# Shaping an antibody against an archaeal HEAT repeat protein

A phenylalanine on one helix of the HEAT repeat domain-containing protein from Thorarchaeota archaeon meets both chains of our starting antibody Fv. All structures and outcomes here are computed, and none has been verified by experiment.

Target: MVDELLREIKSEDQQVVLNAIDRLGILPDSDATSALTACLKDPRYMVRLFAAVQLGERKDPSAIPSLIESLHDSSLFVRQTAAGALENIGGPKALAAVKKAEAEGLLLDELPDGIILGPV

Starting antibody: VH: QVQLQQSAAELARPGASVKMSCKASGYNFKIYFMHWIKQRPGQGLEWIGYILPVNGITEYNQKFRDKTTLTADKSSSTAYMQLSSLTSEDSAVYYCARGQDYDTYIDYWGQGTLVTVSA VL: QAVVTQESALTTSPGETVTLTCRSSTGAVTTSNGANWVQEKPDHLFTGLIGGTSTRVPGVPARFSGSLIGDKAALTITGAQTEDEAIYFCALRYSYRLVFGGGTKLTVL

Folding the sequences together gives this model.
Amino acid sequence: MVDELLREIKSEDQQVVLNAIDRLGILPDSDATSALTACLKDPRYMVRLFAAVQLGERKDPSAIPSLIESLHDSSLFVRQTAAGALENIGGPKALAAVKKAEAEGLLLDELPDGIILGPV
Amino acid sequence: QVQLQQSAAELARPGASVKMSCKASGYNFKIYFMHWIKQRPGQGLEWIGYILPVNGITEYNQKFRDKTTLTADKSSSTAYMQLSSLTSEDSAVYYCARGQDYDTYIDYWGQGTLVTVSA
Amino acid sequence: QAVVTQESALTTSPGETVTLTCRSSTGAVTTSNGANWVQEKPDHLFTGLIGGTSTRVPGVPARFSGSLIGDKAALTITGAQTEDEAIYFCALRYSYRLVFGGGTKLTVL
């Protein structure tokens, strides 16, 4: 099961990857957190976004450092998703990181015209 | 295969609210944007906004921000749009439409939900 | 507020090449505007044709192509067919928001 999913997250087909991430999110194994954390570095923003969702829903504190890095992702969608995931996991480091990102304007859902955030 | 089935026509009075639905089938609902578009009789299209169901991220046309609320239920593969404080200007056909990616294309459309606001 | 402008109507004949345009009030249309083209046929039958300026939706006939021409987005139908008679809307993206044009009624005689 996990081995098949680990193979699928390397697919060039984004839909295959996203479906595999969804299934990794509900596996009880702690190895799934490591696999999802690796997906936070995928060049495709939808893959990074979906991995952040699943990491937050798993509520595993071991993902907090990687999700904090994702608060500086080139994609606004990924930054917002990482903040939601950190709030879902909780804890003083996670919540402080989210507040800092908010103060830096990284999580705005509205941008001034002419500003392009990352490769999205 | 891919289908977007929208809820039945609504007849409402000024000041009321309506909530319409868009049931998706034939694809993974969570990973596609769902757009909402307004068409008044004999007029063009107005983009209302979108939602990404996997995480609930939304964006709205500023004209509709105080008028509309977009939500999604991942377990039922259904997107919702609520219109509040209805006026005659809200009488229109409302469409849901699937977007593959933030900046690629909108491909499949629902059949539309007619909203009639009568004084 | 940005305004997106299209020709109100165009007439063509079967086999001819026709180009519909999409102009932005804010300046030249670029790939950042991710132009989308949508077809409306009778009884509110909408289908997507093009997105991201030039990316054809899978299953859309190859006679439909999208591009930038001068400072406008363009939809070109190479070898128009009678079933192409429809209203064509473009939408331009400004940051995270879309604005539709008024639509072009294409008649194929």
């Amino acid at each position: 099961m996990v081995d098949e999913l680990l193979r699928e997250i390397k697919s060039e087909d984004q839909q295959v990857v996203l479906n595999a991430i969804d299934r990794l999110g509900i596996l009880p194994d702690s190895d799934a957190t490591s696999a999802l954390t690796a997906c936070l570095k995928d060049p495709r923003y939808m893959v990074r976004l979906f991995a952040a969702v699943q990491l937050g829903e798993r509520k595993d504190p071991s993902a907090i450092p990687s999700l904090i890095e994702s608060l500086h992702d080139s994609s606004l969608f990924v930054r917002q998703t990482a903040a939601g995931a950190l709030e879902n996991i909780g804890g003083p480091k996670a919540l402080a990181a989210v507040k800092k990102a908010e103060a830096e304007g990284l999580l705005l859902d509205e941008l001034p015209d002419g500003i392009i955030l990352g490769p999205v | 295969q891919v289908q977007l089935q929208q809820s039945a026509a609504e007849l409402a009075r000024p000041g009321a609210s309506v909530k319409m639905s868009c049931k998706a089938s034939g694809y993974n609902f969570k990973i596609y944007f769902m757009h909402w578009i307004k068409q008044r009789p004999g007029q063009g299209l107005e983009w209302i906004g979108y939602i990404l169901p996997v995480n609930g991220i939304t964006e709205y046309n500023q004209k509709f921000r105080d008028k509309t609320t977009l939500t999604a239920d991942k377990s039922s593969s259904t997107a919702y749009m609520q219109l509040s404080s209805l006026t005659s200007e809200d009488s229109a056909v409302y469409y849901c439409a699937r977007g593959q990616d933030y900046d690629t294309y909108i491909d499949y459309w629902g059949q539309g939900t007619l909203v009639t606001v009568s004084a | 507020q940005a305004v997106v402008t299209q020709e109100s109507a165009l007439t063509t004949s079967p086999g001819e090449t026709v180009t519909l345009t999409c102009r932005s009030s804010t300046g030249a249309v670029t790939t950042s505007n991710g132009a989308n083209w949508v077809q409306e046929k009778p009884d509110h039958l909408f289908t997507g044709l093009i997105g991201g300026t030039s990316t054809r939706v899978p299953g859309v006939p190859a006679r439909f192509s999208g591009s930038l021409i001068g400072d406008k987005a363009a939809l070109t139908i190479t070898g128009a067919q009678t079933e192409d008679e429809a209203i064509y809307f473009c939408a331009l993206r400004y940051s995270y928001r879309l604005v539709f044009g008024g639509g072009t009624k294409l008649t194929v005689l």

That phenylalanine is F77. Numbering runs sequentially along each chain, without an antibody numbering scheme. Each variant is compared with the working design, the best so far.

## Heavy-chain F33G and D101Y

If we introduced F33G and D101Y, should we expect the binder to improve? No, expect no meaningful change. Glycine in CDR-H1 gives up packing on target F77, and tyrosine in CDR-H3 only grazes target Y45, which aspartate hydrogen-bonds. The pose shifts, bringing heavy-chain L52 onto F77, which may compensate.

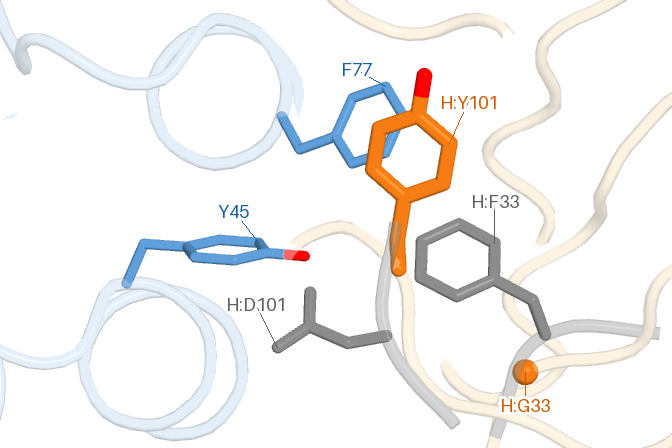
Heavy-chain D101Y and F33G, with old side chains gray, new ones orange, and target Y45 and F77 blue. Each close-up shows one of several predicted models, with close polar atoms joined by dashes; a bond that most other predictions lack is treated as absent in the text.

## Heavy-chain V54L and light-chain S95A

Do V54L and S95A strengthen or weaken the modelled complex? They weaken it greatly, leaving no reliable placement. V54 in CDR-H2 rests on target F50, while S95 in CDR-L3 has no lasting contact. Leucine may be too bulky here, but neither replacement is tested alone.

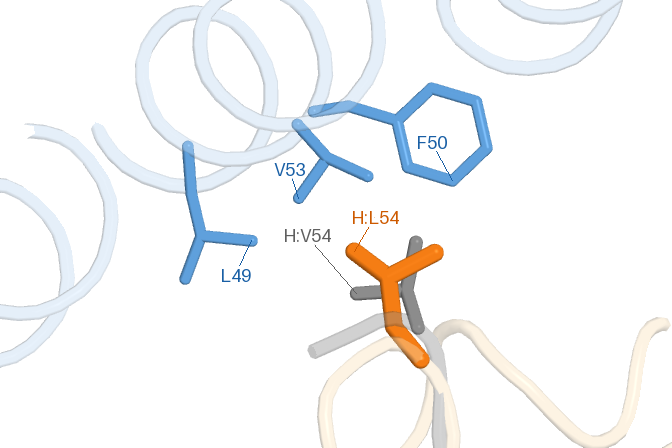
Heavy-chain V54L near target L49, F50 and V53.

## Heavy-chain N28D and L52Y

Consider N28D and L52Y. Do they raise, lower or preserve predicted binding? They lower it sharply, and the docking becomes uncertain. N28 in CDR-H1 hydrogen-bonds to target N19, and L52 in CDR-H2 lies against target M46 and L49. Aspartate might be repelled by target D22, or tyrosine might crowd the interface.

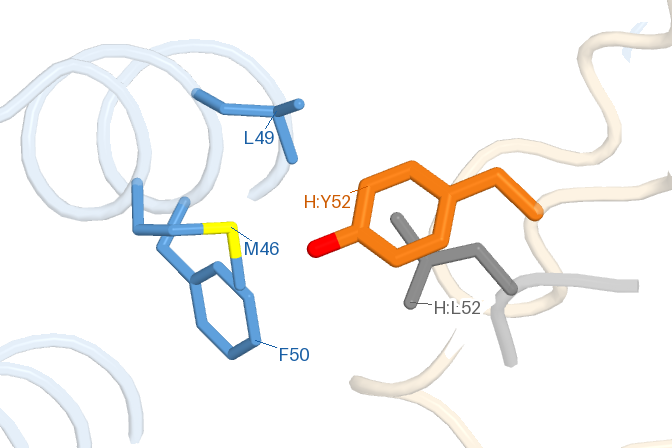
Heavy-chain L52Y near target M46, L49 and F50.

## Heavy-chain I57M and Y102D

With I57M and Y102D, should we expect improvement? No, expect much the same. Methionine in CDR-H2 keeps isoleucine's hydrophobic contact with target F77. In CDR-H3, position 102 loses F77 and its backbone hydrogen bond to target Y45, but now leans on Y45.

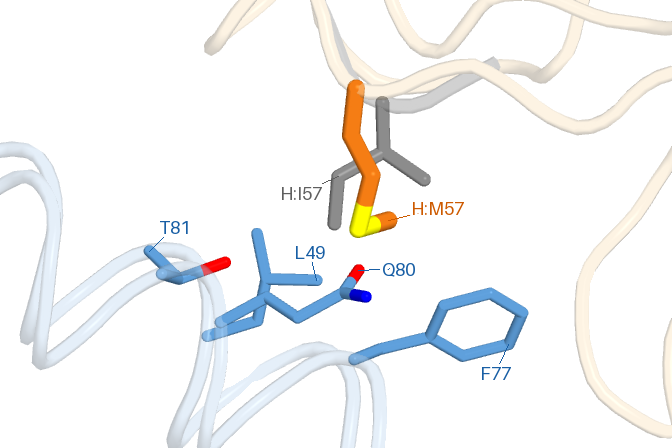
Heavy-chain I57M near target L49, F77, Q80 and T81.

## Heavy-chain N55Q and E59R

Do N55Q and E59R strengthen or weaken the predicted complex? They weaken it severely, and no dependable arrangement emerges. In CDR-H2, N55 hydrogen-bonds to target T81 and E59 brushes target D109. Arginine should suit an acidic neighbor, so glutamine's extra length is a plausible, unproven cause.

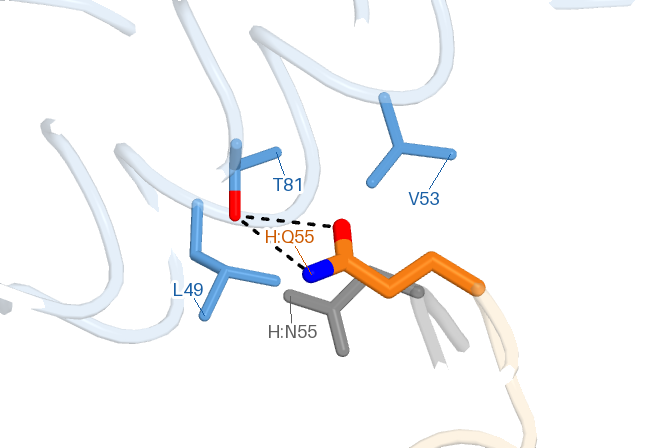
Heavy-chain N55Q near target L49, V53 and T81.

## Heavy-chain N28S and light-chain Y96F

Consider N28S and Y96F. What happens to predicted binding? It falls. The shorter serine loses the hydrogen bond to target N19 and merely skims Q15. Phenylalanine in CDR-L3 still covers target L76 and F77, but lacks tyrosine's hydroxyl. Either polar loss could matter.

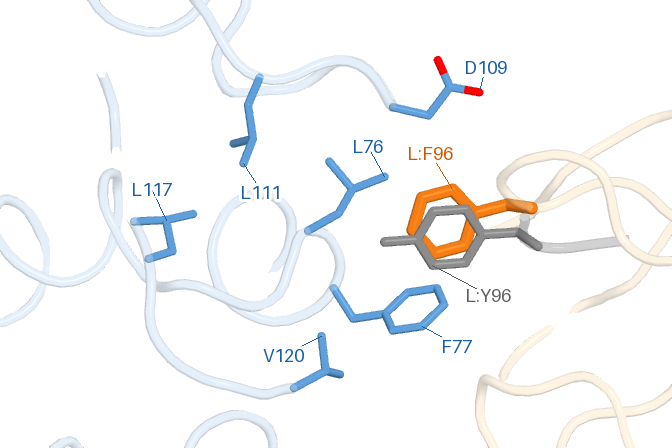
Light-chain Y96F near target L76, F77, D109, L111, L117 and V120.

## Heavy-chain I57V

If we introduced I57V, should we expect a better binder? No, expect a decline. Valine still touches target F77, but the pose moves. With one carbon fewer, it probably fills the space beside the ring less well.

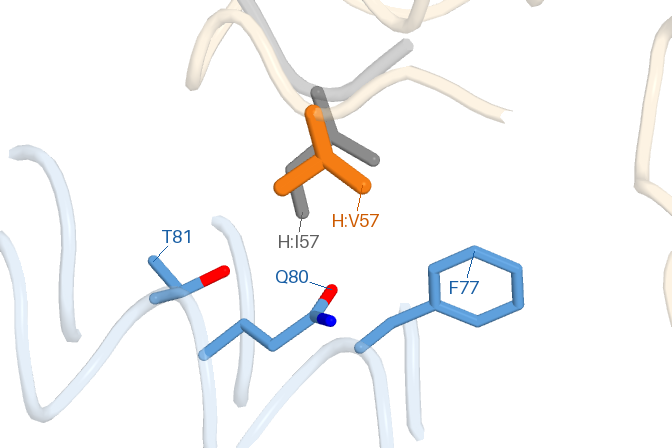
Heavy-chain I57V near target F77, Q80 and T81.

## Heavy-chain N28R and I57L

Do N28R and I57L strengthen or weaken the modelled complex? They do neither. Arginine keeps the hydrogen bond to target N19 and adds a salt bridge to D22. Leucine keeps target F77 and reaches Q80. The extra contacts bring no evident gain, perhaps because heavy-chain K30 already pairs with D22.

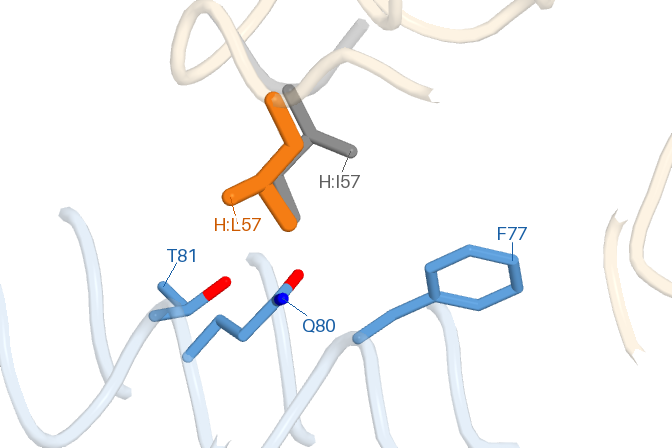
Heavy-chain I57L near target F77, Q80 and T81.

## Light-chain S32T

Consider S32T. Does it raise, lower or preserve predicted binding? It preserves it. Neither side chain at this CDR-L1 position holds onto the target, so the added methyl group likely has little to affect.

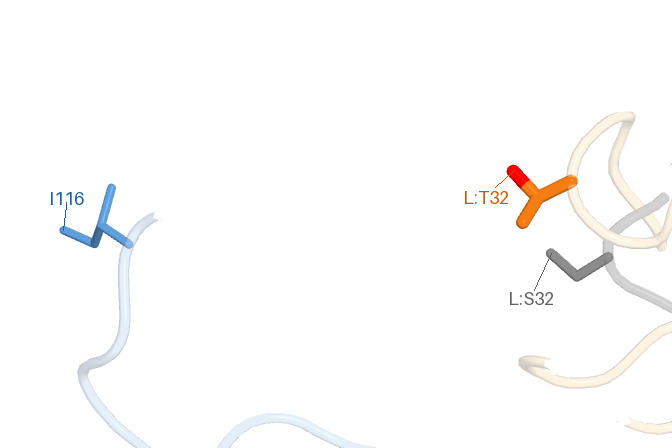
Light-chain S32T with target I116.

## Heavy-chain Y102D

If we introduced Y102D alone, should we expect improvement? No, expect little difference. Aspartate retains the backbone hydrogen bond to target Y45 and the contact with F77. It adds packing and another hydrogen bond to Y45, while heavy-chain D101 stops packing there. An aromatic ring seems dispensable at 102.

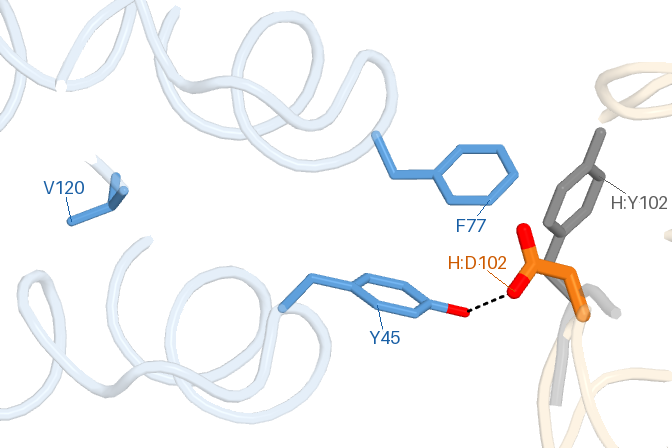
Heavy-chain Y102D near target Y45, F77 and V120.

## Heavy-chain I57V and D103Y

Do I57V and D103Y strengthen or weaken the predicted complex? They weaken it. Tyrosine in CDR-H3 settles against target Y45, where aspartate has no steady contact, and valine stays on F77. The new contact apparently cannot offset I57V, which is unfavorable alone.

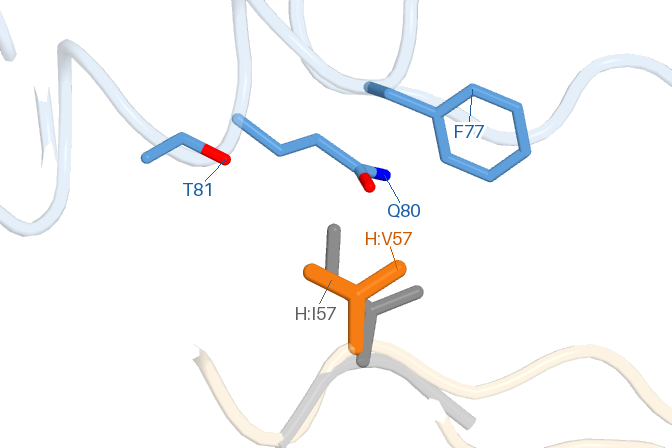
Heavy-chain I57V beside target F77, Q80 and T81.

## Heavy-chain L52I and Q100P

Consider L52I and Q100P. Do they raise, lower or preserve predicted binding? They raise it greatly, and this variant becomes the working design. Position 52 moves from target M46 and L49 to F77, while heavy-chain F33 picks up M46. Proline lightly touches target Q14 and M46, where glutamine has no lasting contact. Better hydrophobic fit or a stiffer CDR-H3 could be responsible; their shares are unknown.

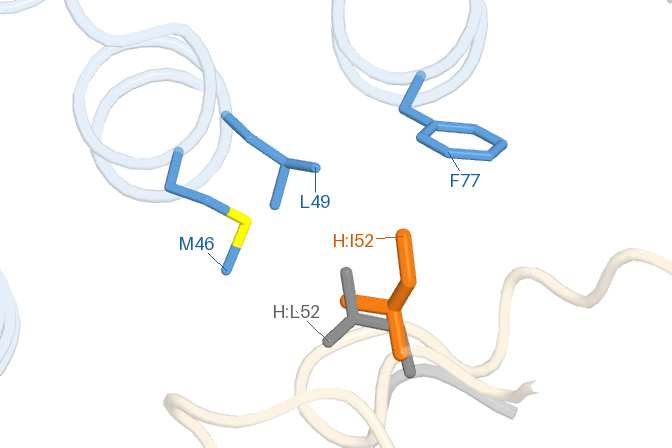
Heavy-chain L52I near target M46, L49 and F77.

## Heavy-chain Y32F

If we introduced Y32F, should we expect the binder to improve? No, expect no real change. In the working design this CDR-H1 tyrosine only grazes target Q15, and phenylalanine rests against it. The hydroxyl appears to contribute little.

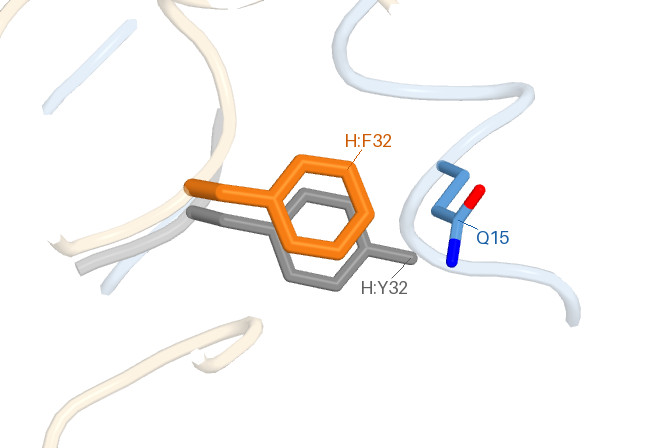
Heavy-chain Y32F beside target Q15.

## Heavy-chain I57S

Does I57S strengthen or weaken the modelled complex? It weakens it. Isoleucine now touches target F77 and Q80, whereas serine keeps only F77. The decline comes despite a new salt bridge from heavy-chain R65 to target D109. As with valine, lost hydrophobic bulk is the likely reason.

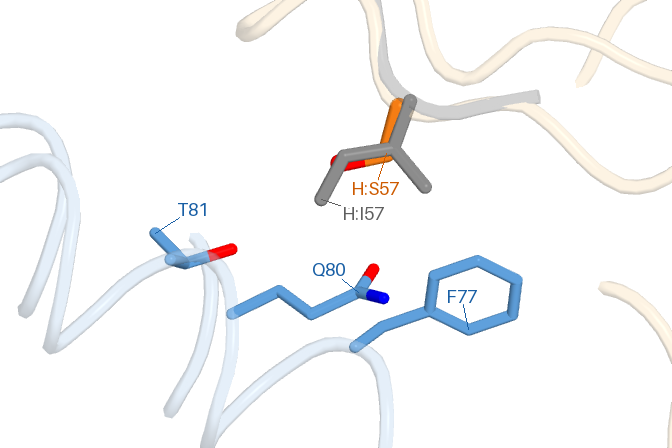
Heavy-chain I57S near target F77, Q80 and T81.

## Heavy-chain E59Y and light-chain Y96F

Consider E59Y and Y96F. Which way does predicted binding go? It drops. Tyrosine at 59 trades a like-charge encounter with target D109 for packing, but light-chain R97 loses its salt bridge to D109. Phenylalanine at 96 keeps its packing but cannot make tyrosine's hydrogen bond to the target L76 backbone. Both Y96F variants decline, which suggests the hydroxyl matters without isolating it.

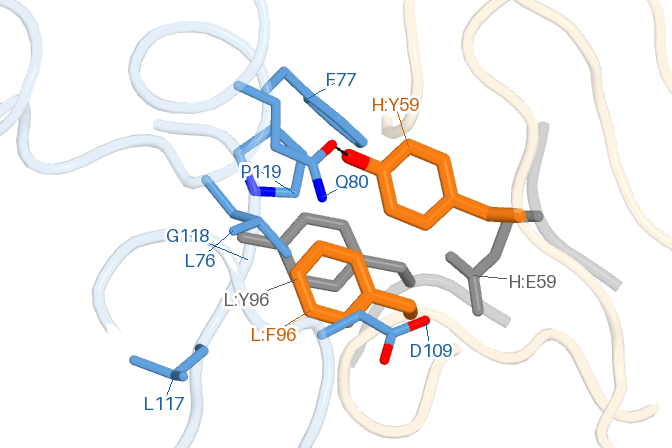
Light-chain Y96F and heavy-chain E59Y near target L76, F77, Q80, D109 and L117 through P119.

## Heavy-chain Y102L and D103E

With Y102L and D103E, should we expect a better binder? Yes, improvement is expected, and both are carried forward. Leucine keeps the backbone hydrogen bond to target Y45 and the F77 contact, while exchanging packing on Y45 for V120. Aspartate at 103 hardly reaches Y45, but the longer glutamate lies against Y45 and V120. Together they may cover this hydrophobic patch more fully.

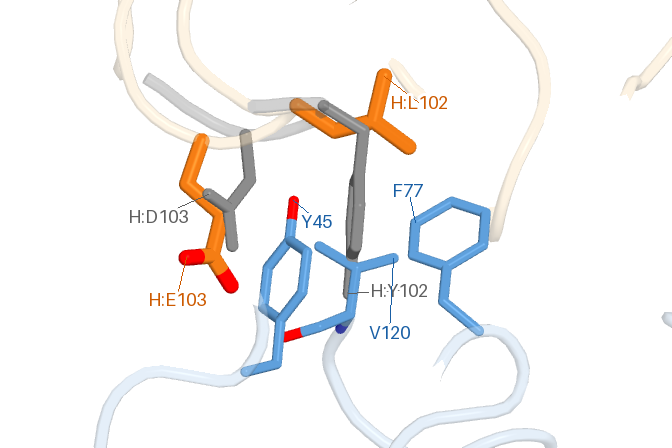
Heavy-chain Y102L and D103E near target Y45, F77 and V120.

## Heavy-chain I31N

Does I31N strengthen or weaken the predicted complex? It strengthens it, and joins the working design. Asparagine in CDR-H1 keeps isoleucine's contacts with target Q15, L18 and F50, and adds hydrogen bonds to Q15 and N19. An amide of similar size probably suits this partly polar surface better.

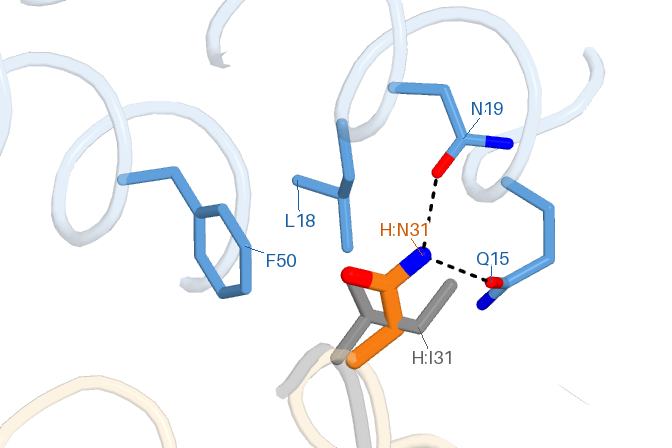
Heavy-chain I31N near target Q15, L18, N19 and F50.

## What does this target want from a binder?

The best design carries heavy-chain I31N, L52I, Q100P, Y102L and D103E. It is predicted to bind far better than the start, with a confidently modelled interface.

Final antibody: VH: QVQLQQSAAELARPGASVKMSCKASGYNFKNYFMHWIKQRPGQGLEWIGYIIPVNGITEYNQKFRDKTTLTADKSSSTAYMQLSSLTSEDSAVYYCARGPDLETYIDYWGQGTLVTVSA VL: QAVVTQESALTTSPGETVTLTCRSSTGAVTTSNGANWVQEKPDHLFTGLIGGTSTRVPGVPARFSGSLIGDKAALTITGAQTEDEAIYFCALRYSYRLVFGGGTKLTVL

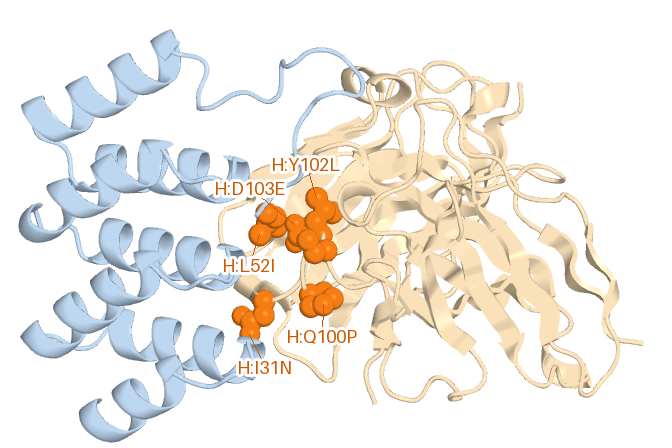
The final complex, with the target pale blue, the antibody pale orange and changed side chains as orange spheres.

The predictions favor a hydrophobic ring of side chains around target F77, supplied by heavy-chain F33, Y50, I52, I57 and L102 and light-chain Y96. Position 57 appears to need isoleucine's bulk, with leucine and methionine tolerated in paired variants.

Around that core, they favor polar partners. Heavy-chain N31 and N28 serve target Q15 and N19, K30 pairs with D22, and N55 bonds to T81. Target Y45 takes hydrogen bonds from heavy-chain E103 and the backbone at 102, in a loop that also carries P100. Light-chain Y96 bonds to the target L76 backbone, and R97 pairs with D109.

The predictions argue against valine or serine at heavy-chain 57. More tentatively, because these replacements come only in pairs, they discourage removing the light-chain Y96 hydroxyl or enlarging heavy-chain 52, 54 or 55.